# Side-chain replacements in a nanobody designed against dihydrofolate reductase

Target, dihydrofolate reductase: MISFVWAEDQKHQIGYKGHLPWRLPADLAHFKEVTMGHPMVMGKKTFDSFPGLLPRRQHIVLTHDTNLKEKYKDNPQVEIMNSIDELTSWLDENQFQEVSVIGGAMLFNLLLNKVDKLYKTEILSEFNGDTVMPTINYDEFKLVSKKIGKVDEKNKYPYVFLEYERK

Starting nanobody, numbered sequentially: QWQLVESGGGLVQAGGSLRLSCTASGFTFRIIVMGWYRQTAGNEREWVALIADDGNTLYADSVKGRFTISRDNAKNTVYLQMNSLKPEDTAVYYCTALAVGRGGRPSGLYWGQGTPVTVSS

Predicted starting complex, target first:
Amino acid sequence: MISFVWAEDQKHQIGYKGHLPWRLPADLAHFKEVTMGHPMVMGKKTFDSFPGLLPRRQHIVLTHDTNLKEKYKDNPQVEIMNSIDELTSWLDENQFQEVSVIGGAMLFNLLLNKVDKLYKTEILSEFNGDTVMPTINYDEFKLVSKKIGKVDEKNKYPYVFLEYERK
Amino acid sequence: QWQLVESGGGLVQAGGSLRLSCTASGFTFRIIVMGWYRQTAGNEREWVALIADDGNTLYADSVKGRFTISRDNAKNTVYLQMNSLKPEDTAVYYCTALAVGRGGRPSGLYWGQGTPVTVSS
């Protein structure tokens, strides 16, 4: 079962210069909760944006960088995929568990027709960004959960957690 | 051809009250959040209050305890009761809606035309 986990603003921005365009600790906490115990599939830019590895989660990184496989060969938390075919084979072997796809835009676009569940954070503000979420046909999905997030001194923008399931 | 139609703005003395309303019509997709933003001259729009279709509410710090948001789901109408108004509440108030469940790429918030509120000292 494949899920997408991401946050976007009112302009569908998901990134700016390799980082999130916003600081929203409650969304980071939500992301960690949703991905807990599931392998995370990501591109190299997303992998490089982490200050360190997240505990109790396998990191599956799609990249053309063939030297990265050697760097992480002895780390059970990290597995490097050097091609789309390699990633696709791994996904087929792991179809009976939840696998969280966490970005970037190329990976979301690659897996749009295979995703079963969407964990979307809608940030009700506008930011500068250079990367947008690929268009999702929401007619293929049913909204199953919505929750307005709390705003406080650390979480200064209104945001909504949305969950969708493929019909 | 969706619409968000605001009403209830106007001129009021400081310490007074106003009630804004906004009715959504013509939406063929589910509206999950409605609410209010405001804009003063020369500034960006700022959020004021939001309410989900399940009744959960959120207020900006500057209006907590003075403003109350509510909704009538049967009428697709949201209300903003504004009490203890201050001159700094003077702004154009915009109704907004977050909608989901349509094909293609829905824009984020949908906006009304705005209703001016002036609070005199």

All structures and effects on binding described here are computational predictions, not measurements.

## The CDR1 and CDR2 surface

The first step is L58→Y in the binder's CDR2, where leucine rests against target I148. According to the structural model, the replacement greatly decreases binding. No reliable pose emerges, possibly because the aromatic ring is too large for this site.

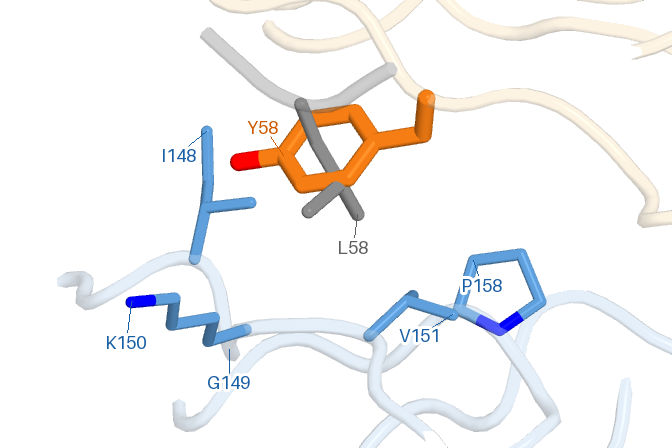
L58→Y near target I148, V151 and P158, with the old side chain gray, the new one orange and target residues blue. Only one of the repeated predictions is pictured each time, with dashes for its possible hydrogen bonds; the text goes by what most predictions agree on, which may be fewer bonds.

The next step pairs V33→R, at a CDR1 valine touching target I148, with G104→T, at a CDR3 glycine grazing target N137. This form is predicted to perform far worse than the parent sequence. It cannot be placed with confidence. A long, charged arginine may suit the hydrophobic contact poorly, although neither replacement is tested alone.

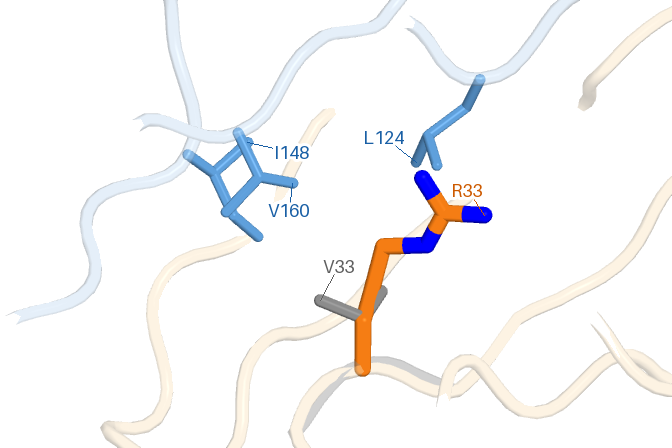
V33→R laid onto the parent's pose, near target L124, I148 and V160.

R30→V and D53→W both alter neighbors of target K146: R30 brings a like charge close, while D53 forms a salt bridge. The predicted affinity roughly equals that of the parent sequence, which is retained. V30 makes no lasting contact, and W53 lies against target K146 and K147. New packing and reduced repulsion may offset the lost salt bridge.

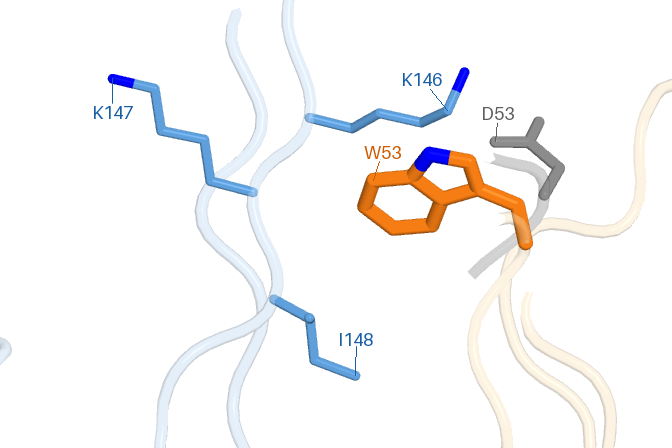
D53→W beside target K146, K147 and I148.

## The CDR3 loop

R105→I changes a binder residue with no stable partner on the target. In the model, it leaves binding essentially unaffected, and it is not kept. Isoleucine finds no partner either, which probably explains why removing the charge matters so little.

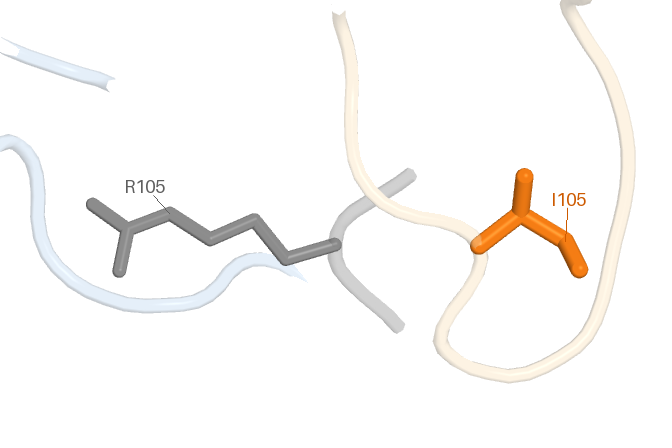
R105→I, with the old binder laid onto the new pose and no target residue near enough to draw.

G101→A adds a methyl group where the binder only brushes target Y138 and D139. This form is predicted to outperform the parent sequence and takes its place. A101 now packs against target Y138, and binder P106 gains contact with target H12. Alanine plausibly adds nonpolar surface while steadying a flexible loop.

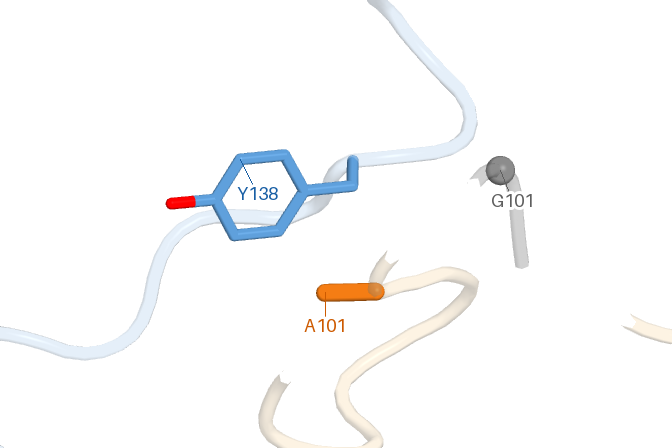
G101→A beside target Y138, with the old binder laid onto the new pose.

L98→F enlarges a side chain seated on target E122, L124 and V160. The computed affinity exceeds that of the parent sequence, and the replacement is carried forward. Phenylalanine keeps those partners and also reaches target L162, although binder A101 loses its packing with target Y138. The ring appears to cover this largely hydrophobic patch more fully.

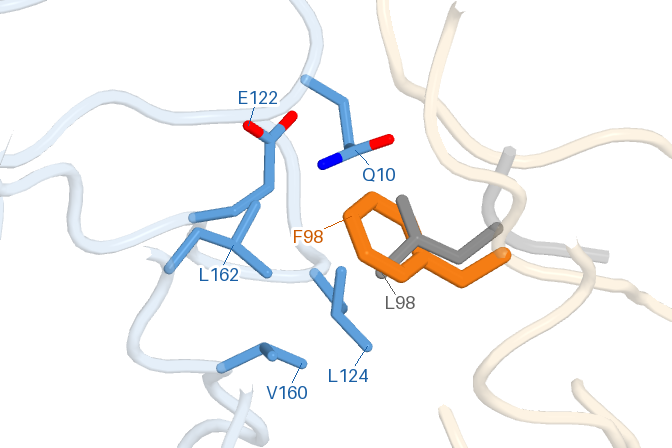
L98→F among target Q10, E122, L124, V160 and L162.

## CDR2 opposite target residues 148–151

L58→D puts a charge in place of the leucine, which now touches target I148 and V151. The model indicates a large decrease in binding, so leucine stays. Aspartate forms a salt bridge with target K150 and a hydrogen bond to the target V151 backbone, and the backbone of binder T57 also bonds to that lysine. However, contact with target I148 disappears, as does that between binder L109 and target L124. The polar gains apparently cannot repay the lost hydrophobic packing.

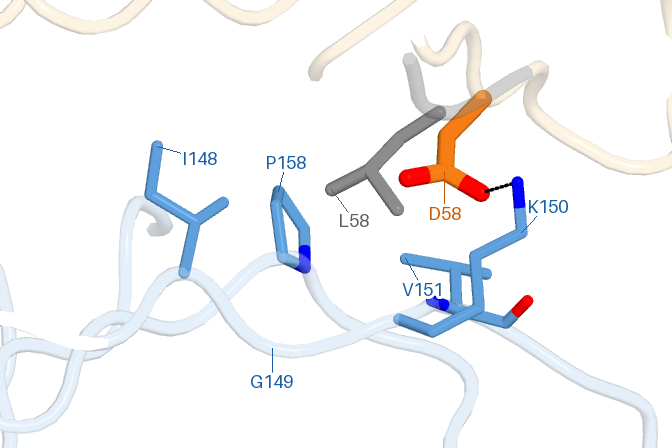
L58→D near target I148, K150 and V151.

N56→V, at an asparagine that scarcely reaches target I148, comes with L58→V, at the leucine lying on target I148 and V151. The pair is predicted to perform better than the parent sequence, and both are adopted. V56 packs against target I148, while V58 preserves both of leucine's contacts. Two compact nonpolar side chains seem to suit this surface, though their contributions cannot be separated.

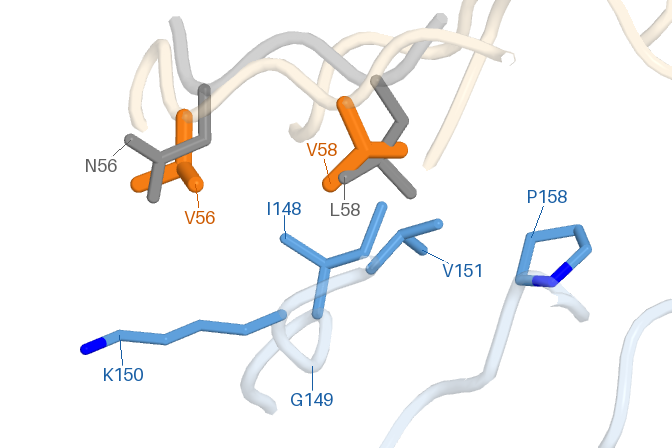
N56→V and L58→V near target I148, V151 and P158.

## The distal part of CDR3

S107→P replaces a binder serine that hydrogen-bonds to target K120 and E122. According to the model, binding falls sharply, and the parent sequence stands. Proline gives up both bonds and lies against target Y138 instead. Its rigid ring may strain the loop in this sequence context, so the lost bonds are not necessarily the cause.

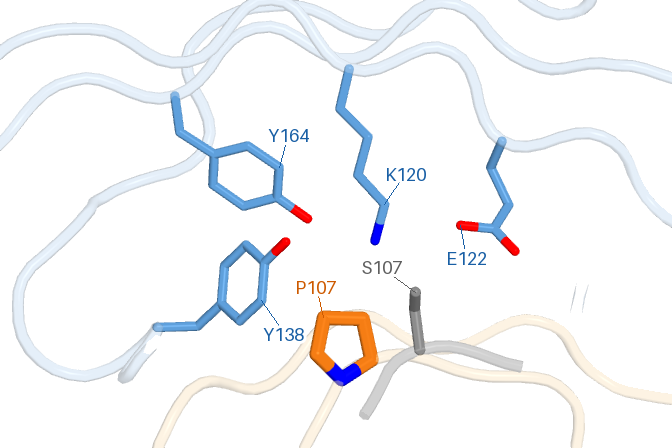
S107→P with target K120, E122, Y138 and Y164.

S107→T alters the same hydrogen-bonding serine, together with F29→Q and R105→I at positions lacking persistent target contacts. The expected affinity is about equal to that of the parent sequence, and none is retained. Q29 and I105 remain unengaged, and T107 only skims target K120, E122 and Y164. This suggests that the serine's hydrogen bonds are dispensable.

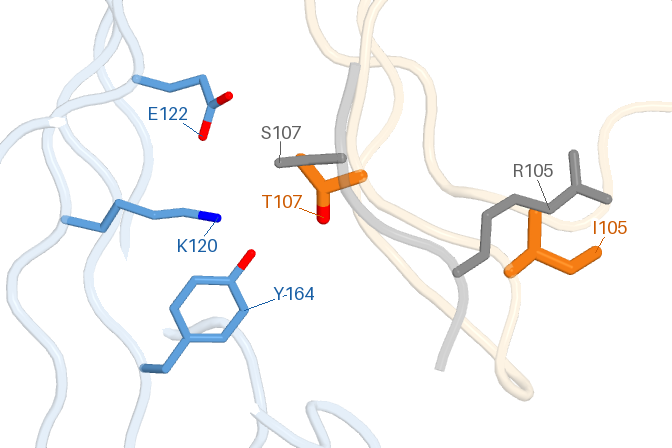
S107→T and R105→I, with target K120, E122 and Y164.

Another step combines T57→A in CDR2 with G104→L and S107→P. Beforehand, T57 has no steady partner, G104 grazes target D139, and S107 bonds to target K120 and E122. This form is predicted to perform better than the parent sequence, and all three replacements are kept.

L104 packs against target T135 and N137, while A57 and P107 make no lasting contact. Binder D54 gains a salt bridge to target K146, and binder A101 gains packing and a backbone hydrogen bond with target Y164. Binder R30 stops packing against target K146, and binder W47 loses its bond to the target K156 backbone. Because proline alone is unfavorable, its companions probably compensate, perhaps through leucine's new foothold, but no variant isolates that effect.

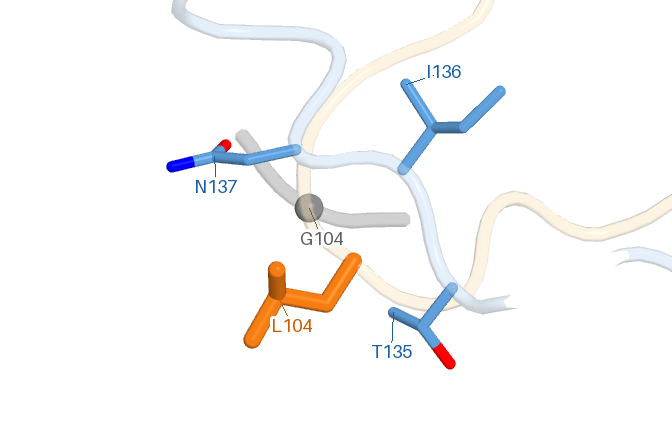
G104→L beside target T135, I136 and N137.

P106→F and L109→N come next. P106 rests on target Y138 and bonds through its backbone to target H12, while L109 has both packing and a backbone hydrogen bond with target Q10. The modelled affinity trails that of the parent sequence, and the pair is dropped. F106 merely brushes target H12, N109 has only a hydrogen bond to target Q10, and binder A101 stops packing against target Y164. Reduced packing along the loop is a likely cause.

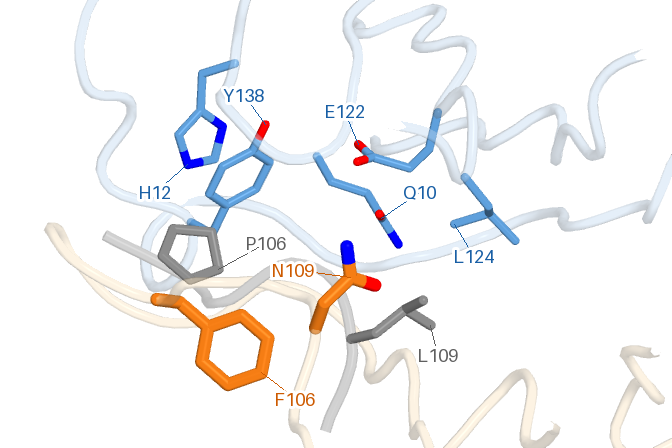
P106→F and L109→N near target Q10, H12, L124 and Y138.

## CDR2 opposite target residues 146–158

V58→P and Y59→V change a valine seated on target I148 and V151 and a tyrosine lightly touching the latter. In the model, they greatly decrease binding, and neither is kept. Neither new residue holds a contact, the pose shifts, and binder A52 parts from target I148. Proline, which lacks a backbone NH, may distort the binder's strand, though losing the tyrosine could also contribute.

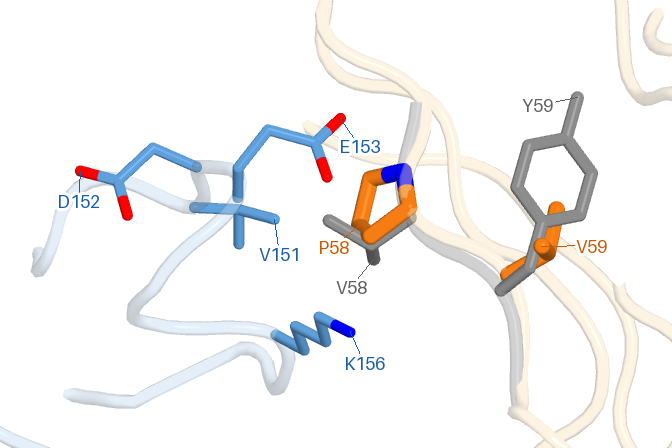
V58→P and Y59→V near target V151, D152, E153 and K156, with the old binder laid onto the new pose.

L50→F, D54→A and Y59→Q respectively alter a contact with target P158, the salt bridge to target K146 and a marginal contact with target V151. This form is predicted to fare far worse than the parent sequence and is discarded. With no dependable pose, contacts cannot explain the result. Crowding by phenylalanine and the missing charge are both candidates.

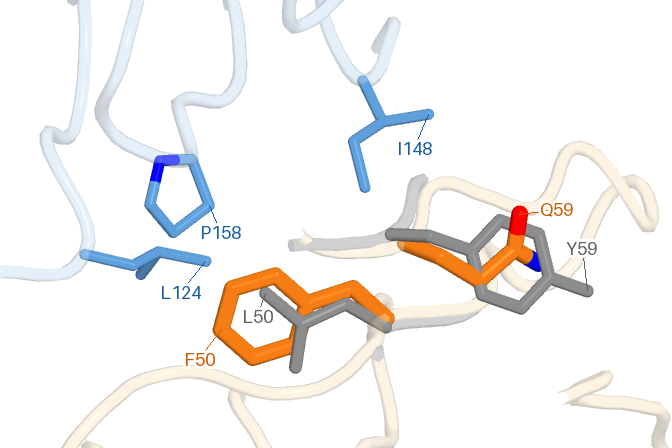
L50→F and Y59→Q laid onto the parent's pose, near target L124, I148 and P158.

D54→E lengthens the acid paired with target K146, while V56→Y enlarges a residue resting on target I148. The predicted affinity falls far below that of the parent sequence, so neither is adopted. Both contacts persist, but in CDR3, A101 loses packing with target Y164, and P106 trades its target Y138 contact and target H12 hydrogen bond for packing on that histidine. The bulkier pair may tilt the binder enough to disturb this separate loop.

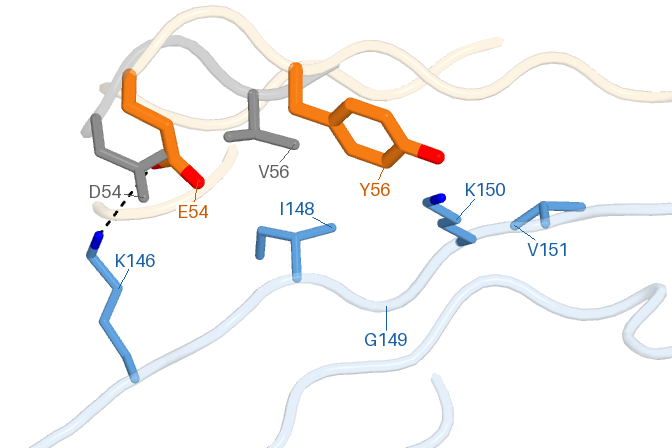
D54→E and V56→Y near target K146, I148 and V151.

## The whole interface

The best design carries N56→V, T57→A, L58→V, L98→F, G101→A, G104→L and S107→P. It has a confidently modelled interface and is predicted to bind far better than the starting nanobody.

Final sequence: QWQLVESGGGLVQAGGSLRLSCTASGFTFRIIVMGWYRQTAGNEREWVALIADDGVAVYADSVKGRFTISRDNAKNTVYLQMNSLKPEDTAVYYCTAFAVARGLRPPGLYWGQGTPVTVSS

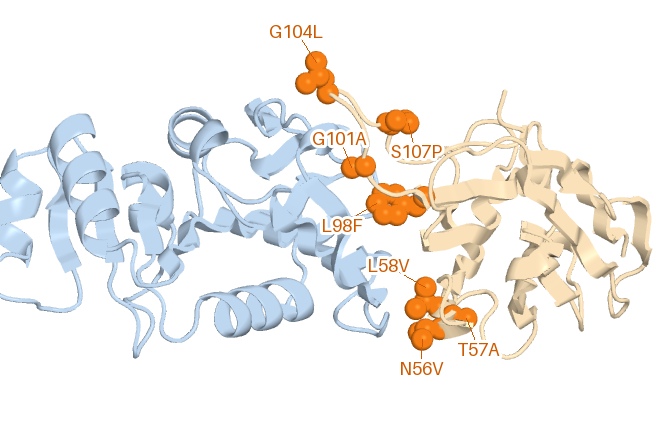
The final complex, with the target pale blue, the binder pale orange and side chains that differ from the start as orange spheres.

The predictions favor compact nonpolar side chains at binder positions 33, 52, 56 and 58 around target I148, with binder W47 and L50 covering target P158. Aspartates at 53 and 54 pair with target K146, although the former appears negotiable. In CDR3, the predictions favor phenylalanine at 98 against target L124 and L162, and alanine at 101 near target Y138 and Y164. On the evidence of combined replacements, they also favor leucine at 104 against target T135 and N137, and keeping binder P106 and L109. Binder positions 29 and 105 seem to matter little.

The predictions disfavor tyrosine or aspartate at 58, and proline at 107 without its accompanying replacements. They also disfavor the combinations that put arginine at 33, proline at 58 or an aromatic ring at 50 or 56. Overall, they favor well-fitted hydrophobic packing over polar bonds gained at its expense.